# Mutating a nanobody against TsaE

The target is the tRNA threonylcarbamoyladenosine biosynthesis protein TsaE from Spiribacter.

Target sequence: MQLVDAAATEALGASIAQDCPAFACIHLHGELGAGKTTLVRGFLQAMGHTGAVRSPTYTLIEPYETPAGKFFHLDLYRLSDPEELEFIGLRDWVDAGVLLIEWPEQAAGVVPAADIDVVLRVQGNAREATLTYFPKR

Starting nanobody, numbered sequentially along the chain: QVQLVESGGGLVQVGGSLRLSCVVSGSIRFLGIMGWYRQAPGKRREMVADIVGEEFTDYAGSVKGRFTISRDNAKKTSYLQMNNVKPEDTGVYYCRLRSEEEYWGQGTQVTVSS

Predicted structure:
Amino acid sequence: MQLVDAAATEALGASIAQDCPAFACIHLHGELGAGKTTLVRGFLQAMGHTGAVRSPTYTLIEPYETPAGKFFHLDLYRLSDPEELEFIGLRDWVDAGVLLIEWPEQAAGVVPAADIDVVLRVQGNAREATLTYFPKR
Amino acid sequence: QVQLVESGGGLVQVGGSLRLSCVVSGSIRFLGIMGWYRQAPGKRREMVADIVGEEFTDYAGSVKGRFTISRDNAKKTSYLQMNNVKPEDTGVYYCRLRSEEEYWGQGTQVTVSS
Repeated sequence: MQLVDAAATEALGASIAQDCPAFACIHLHGELGAGKTTLVRGFLQAMGHTGAVRSPTYTLIEPYETPAGKFFHLDLYRLSDPEELEFIGLRDWVDAGVLLIEWPEQAAGVVPAADIDVVLRVQGNAREATLTYFPKR
Repeated sequence: QVQLVESGGGLVQVGGSLRLSCVVSGSIRFLGIMGWYRQAPGKRREMVADIVGEEFTDYAGSVKGRFTISRDNAKKTSYLQMNNVKPEDTGVYYCRLRSEEEYWGQGTQVTVSS
């Protein structure tokens, strides 16, 4: 799917939110600047969030509570040891709402399996998105 | 089991309009990516339009500005509004759902005549 600008990336995030169950894990893949955080912003705005949305690059996780539920935005780009997520309480978040995980490959085998997988690719001034949906395990 | 049923195909004059519908039946976890593909005789099946949710759309360059895809999540239905049709729009139109698996309808014929 083609994403001509940041507004299109936000719109895709909002559309994914329409299909998202109350408890799910969303994996977001792509290089730096591919639009992962922009997509998360669109998603959270569609769920009723009205404030800023920034990637939690240093804090690893930012929780959100909206009228539609609970959401946890993770950015694992700077993660050095995947086991850090277990020590800081990943299990508490997995059963509490929707996880939106940037750079999930940094913690392969530790983060929950995706219910929705999003791959963002840079193509000049535009982006391309590939969506994959998974059955319950 | 999941089934896709197209309707609305038929004969249409050049410059005319036609609306296709696709209803999803059966149990499905996600509606995912709904879309329309078409195949003319002797050609490969090509993408016409995709939609995610009710608002995010993507079109083939050959149909931009003439065709509109829409989706009603409550009815589990997608629509293809075909306006200003051309002879090259003739073909079999297939509804597609990409979710946990990929599902196809049986297709509906659209024939554009002068």

All structures and binding effects here are computed predictions, not experimental findings.

## Round 1: E55I/T57A/R98N

If the binder undergoes E55I/T57A/R98N, its complex with the target is predicted to form more readily. In CDR2, E55 only grazes target S15, whereas I55 rests against A14 and Q18 of the target helix and makes a backbone hydrogen bond to S15. Binder position 57 has no lasting contact either way, and 98 stays marginal.

A nonpolar side chain covering the helix is the likeliest explanation, though no mutation is tested alone. This variant becomes the reference, the design that subsequent mutations build on.

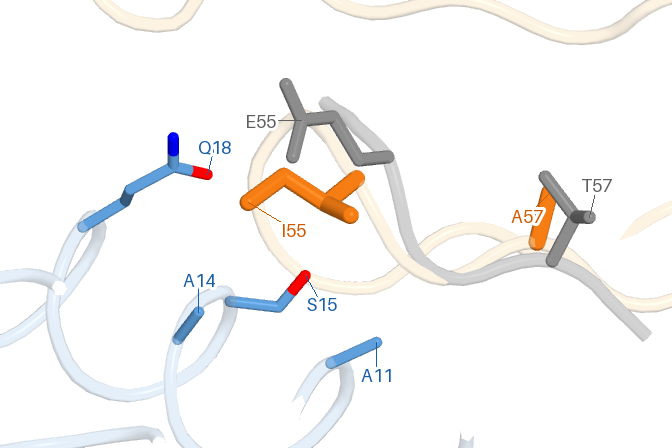
E55I/T57A near target A11, A14, S15 and Q18, with old side chains gray, new ones orange and target residues blue. Only one of the repeated predictions is pictured each time, with dashes for its possible hydrogen bonds; a bond that most other predictions lack is treated as absent in the text.

## Round 2: L31D/D58F

L31D/D58F, applied to the reference, yields a much looser predicted binder, with no reliable placement on the target. In the reference, CDR1 residue L31 hydrogen-bonds through its backbone to target D19, and binder D58 brushes target M1 and Q2. An aspartate near D19 could be repelled, but the bulky F58 may also contribute. The reference stands.

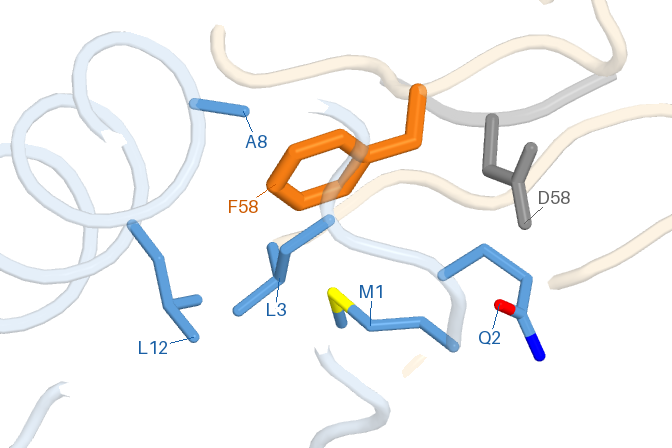
D58F near target M1, Q2, L3, A8 and L12.

## Round 3: G53F/E54D

With G53F/E54D, predicted binding goes down sharply. Binder G53 hardly meets the target, while F53 reaches target L12, S15, I16, D19 and L131. However, binder V52 loses its hold on L12 and S15, including a hydrogen bond, and D54 lacks the backbone bond that E54 makes to target Q18.

The ring appears to displace its neighbor, so new contacts come at the expense of established ones. Neither mutation is kept.

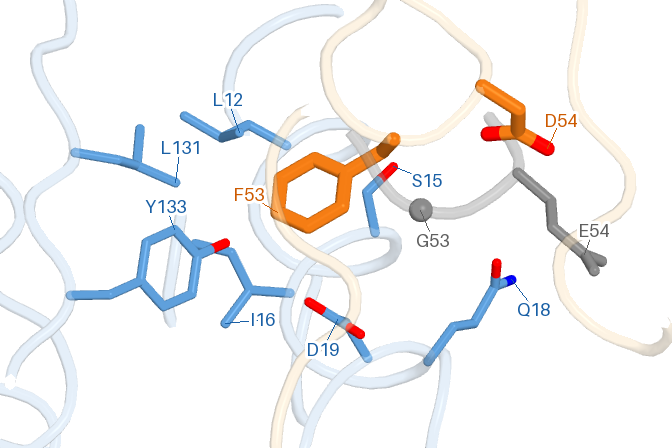
G53F/E54D near target L12, S15, I16, Q18, D19, L131 and Y133.

## Round 4: L31N/V52L/S99R

The mutant L31N/V52L/S99R shows greatly diminished predicted binding, and its position on the target is uncertain. Binder V52 normally sits among target M1, L12, S15 and L131, where a longer leucine may not fit. The binder also changes at 31, beside target D19, and at 99, near target Y133, so the cause is unresolved. The reference is retained.

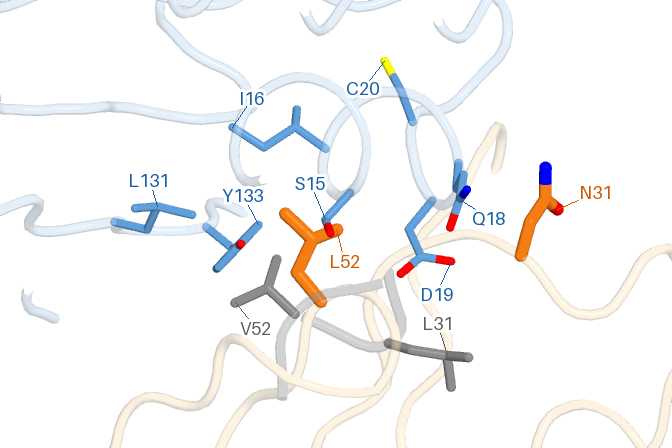
V52L/L31N near target S15, I16, Q18, D19, C20, L131 and Y133.

## Round 5: G53A/N98K

If the binder undergoes G53A/N98K, the complex is expected to form far less readily. No trustworthy arrangement emerges, although binder G53 only skims target S15 and Q18, and N98 only skims target Y133. Such light contacts do not explain the loss. Glycine may allow a backbone shape or close approach that both alanine and phenylalanine hinder. The variant is dropped.

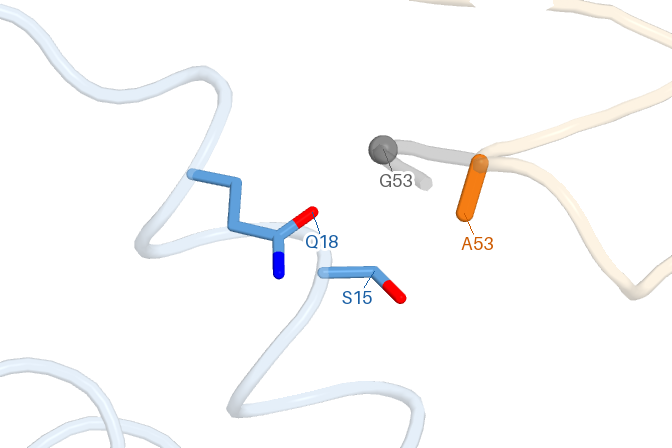
G53A near target S15 and Q18.

## Round 6: I28L/F30V

I28L/F30V yields a tighter binder in the prediction. In CDR1, F30 touches target D19, P21, D115, I116 and Y133. V30 keeps D19, P21 and Y133, gives up the other two and adds F134. Binder position 28 has no persistent contact before or after.

A compact nonpolar side chain may settle better into this patch, although L28 could help indirectly through loop shape. This variant becomes the reference.

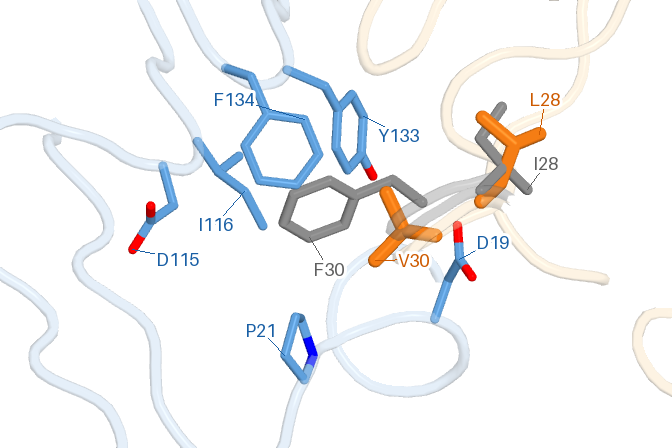
F30V/I28L near target D19, P21, D115, I116, Y133 and F134.

## Round 7: R29K/G32R/G53F

Under R29K/G32R/G53F, predicted binding falls steeply, leaving no dependable model of the complex. In the reference, binder R29 lies against target F134, and G32 bonds through its backbone to target D19. Arginine at 32 might seem a natural partner for that acid, but it may crowd the backbone contact. G53F, already seen in a weaker variant, is another suspect. The reference stays.

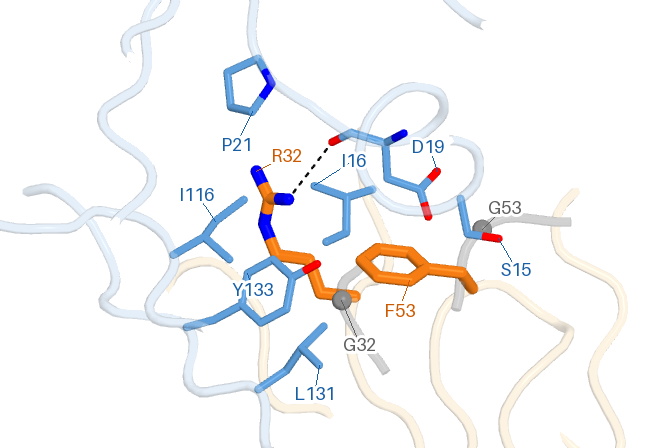
G53F/G32R near target S15, I16, D19, P21, I116, L131 and Y133.

## Round 8: I55G/D58M

For the mutant I55G/D58M, modelled binding is much diminished. Binder I55 covers target A11, A14 and Q18 and bonds to S15, whereas G55 only brushes S15 and Q18. Binder D58, which in this reference hydrogen-bonds to the backbone of target Q2, gives way to a methionine lying against target M1. Binder I33 and V52 both lose M1.

Uncovering the helix and disturbing the target's N-terminus are both plausible costs. Neither mutation is carried forward.

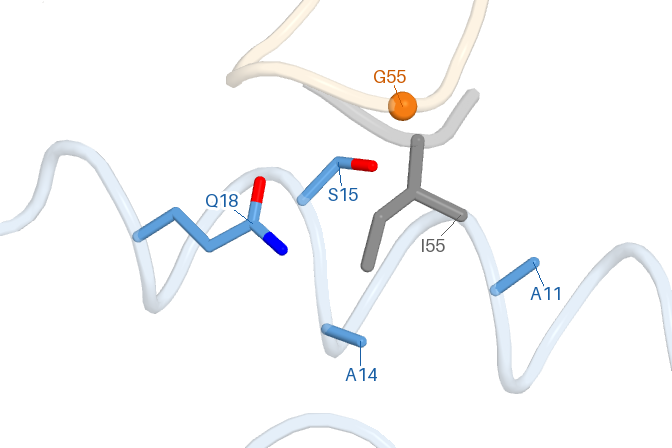
I55G near target A11, A14, S15 and Q18.

## Round 9: V30D/L31R/D58S

If the binder undergoes V30D/L31R/D58S, the complex is predicted to form much less readily, and its geometry is unresolved. D30 would put a negative charge beside target D19 and the largely nonpolar P21, Y133 and F134. The other mutations alter binder residues that hydrogen-bond to target D19 and Q2, so blame may be shared. The reference is unchanged.

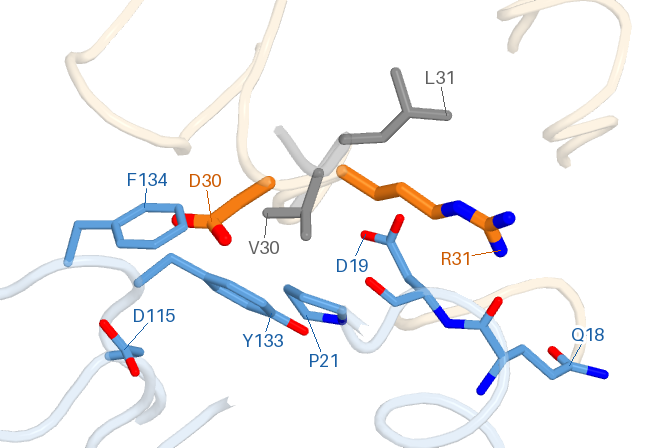
V30D/L31R, overlaid on the reference pose, near target Q18, D19, P21, D115, Y133 and F134.

## Round 10: L31Y/F56Y/S99N

L31Y/F56Y/S99N gives a far looser binder in the model. Y56 preserves the contacts of F56 with target M1, L3, A8, A11, L12 and S15, and adds a hydrogen bond to the Q2 backbone. N99 engages target Y133 and P135.

CDR1, however, rearranges. Y31 trades its bond to target D19 for one to the D115 backbone and occupies P21, Y133, F134 and P135, while binder V30 loses D19, P21 and Y133. That displacement may outweigh the gains, which include new bonds from binder R29 and G53 to D19. The variant is set aside.

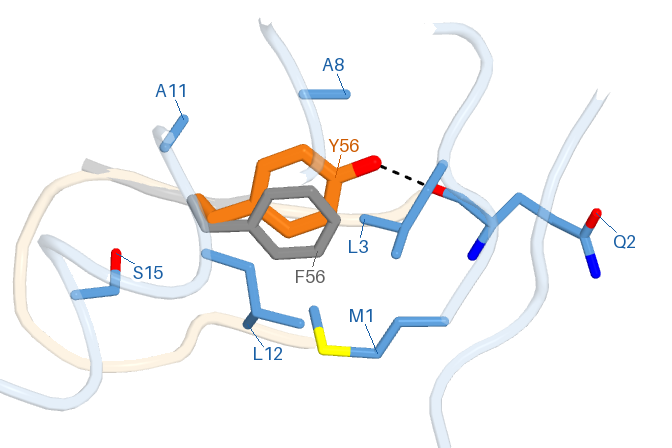
F56Y near target M1, Q2, L3, A8, A11, L12 and S15.

## Round 11: I33K/I55V

With I33K/I55V, expected binding drops a long way, and the binder cannot be placed with confidence. Binder I33 contacts target M1, L131 and Y133, a hydrophobic surface where burying a lysine should be costly. V55 may also cover less of the target helix than I55. The reference holds.

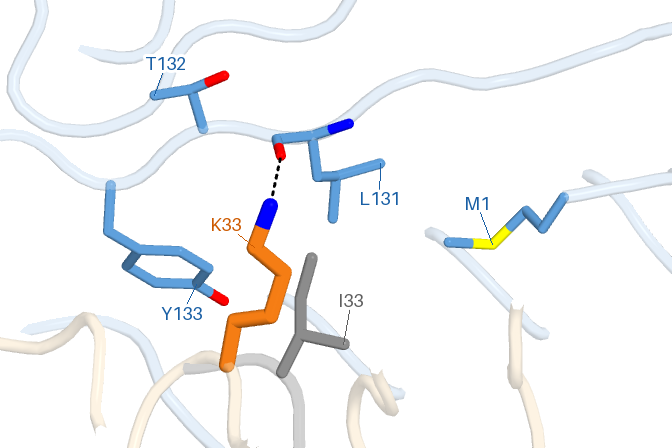
I33K near target M1, L131, T132 and Y133.

## Round 12: L31V/S99Q

The mutant L31V/S99Q has strongly diminished predicted binding and no well-defined complex. Binder L31 bonds to target D19 through its backbone, and S99 only grazes target Y133 and F134, so the contacts offer little explanation. Every replacement of L31 so far accompanies a large loss, suggesting that leucine supports the loop's shape, though it never changes alone. The variant is discarded.

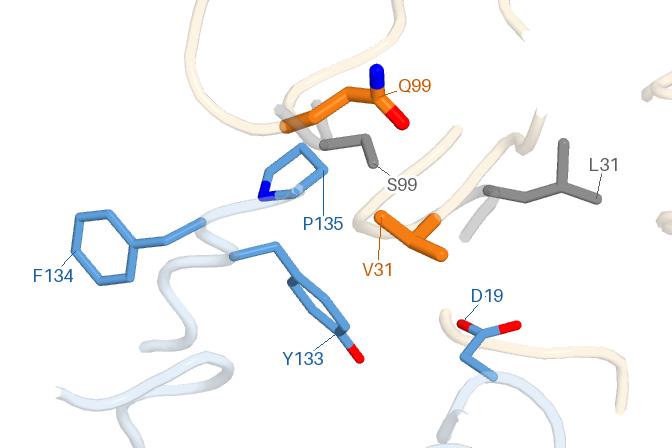
L31V/S99Q near target D19, Y133, F134 and P135.

## Round 13: F56N/E100F

If the binder undergoes F56N/E100F, the complex is expected to form far less readily, with no credible placement found. Binder F56 spans target M1, L3, A8, A11 and L12, a nonpolar patch that a small, polar asparagine is unlikely to fill. The loss could also involve replacing CDR3 residue E100, which rests against target F134. The reference remains.

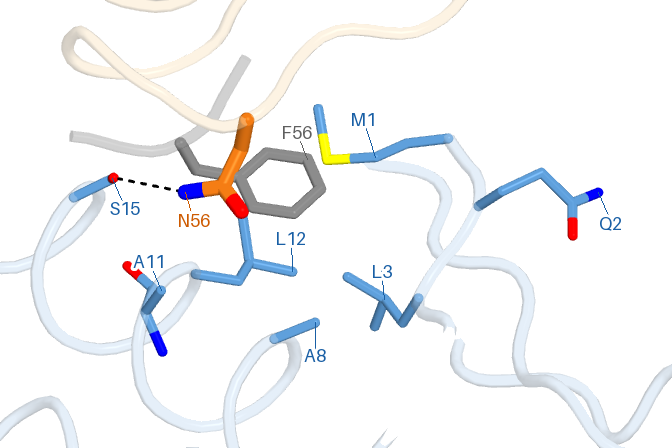
F56N near target M1, Q2, L3, A8, A11, L12 and S15.

## Round 14: V30Y/V52A/I55R

V30Y/V52A/I55R yields a much looser predicted binder. Y30 gains hydrogen bonds to the backbones of target D115 and F134 but leaves D19. A52 keeps target M1 and the bond to S15, yet no longer lies against L12, I16 or L131. R55 merely brushes target S15, binder F56 loses its bond to that residue, and binder E100 loses target F134.

The new hydrogen bonds apparently cannot repay a loosened grip on the helix. None of these mutations is adopted.

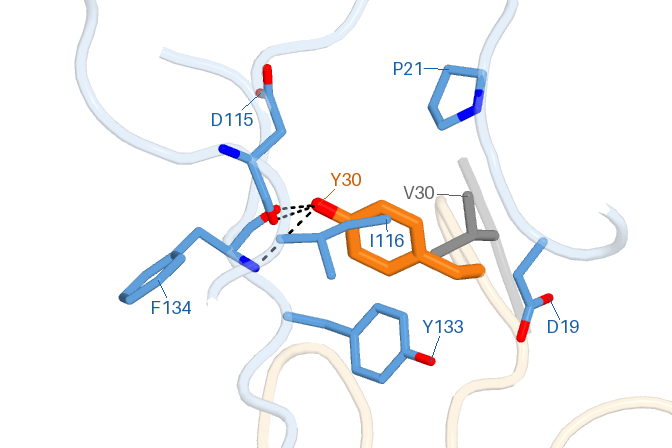
V30Y near target D19, P21, D115, I116, Y133 and F134.

## Round 15: G32K/I33F

Under G32K/I33F, predicted binding goes down sharply, and the binder's placement is unreliable. Like arginine earlier, lysine at 32 may obstruct the backbone's approach to target D19. F33 stays hydrophobic but may be too large for the space against target M1, L131 and Y133. The reference is kept.

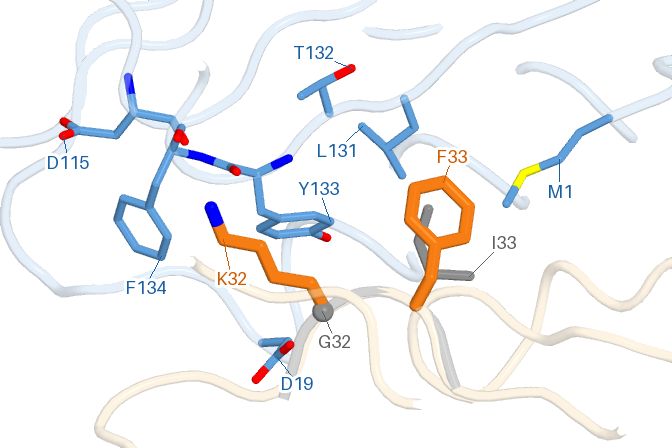
I33F/G32K, overlaid on the reference pose, near target M1, D19, D115, L131, T132, Y133 and F134.

## What the target asks of a binder

The best design is the round 6 reference, carrying I28L/F30V/E55I/T57A/R98N. It is predicted to bind far better than the start, with a confidently modelled interface.

Final sequence: QVQLVESGGGLVQVGGSLRLSCVVSGSLRVLGIMGWYRQAPGKRREMVADIVGEIFADYAGSVKGRFTISRDNAKKTSYLQMNNVKPEDTGVYYCRLNSEEEYWGQGTQVTVSS

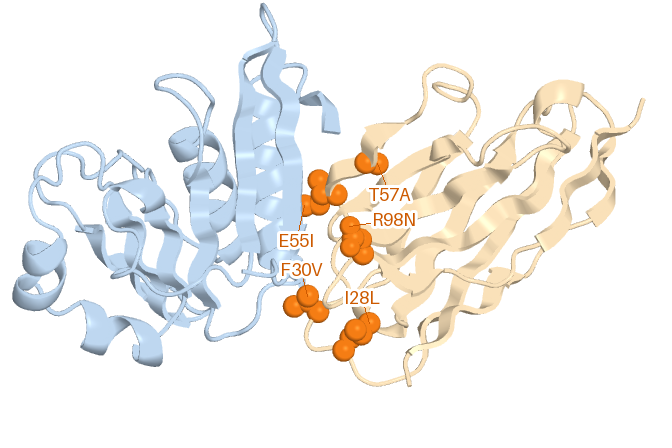
The whole final complex, with the target pale blue, the binder pale orange and side chains that differ from the start as orange spheres.

The predictions favor nonpolar side chains of well-matched size. In CDR2, these are V52 between the target's helix and strands, I55 over target A11, A14 and Q18, and aromatic F56 over target M1, L3, A8, A11 and L12. In CDR1, they are a compact V30 against target P21, Y133 and F134, and I33 against target M1, L131 and Y133.

The favored polar contacts rely heavily on the binder's backbone: L31 and G32 bond to target D19, E54 to Q18, and V52, I55 and F56 to S15. Binder D58 bonds to the backbone of target Q2, while binder R71 and E101 form salt bridges with target D19 and K136, respectively.

Because the mutations come in groups, the cautions are inferences. The predictions favor keeping binder L31, G32 and G53, and avoiding charge at 30, 33 and 55, a small polar residue at 56, and bulky rings that gain contacts by displacing their neighbors.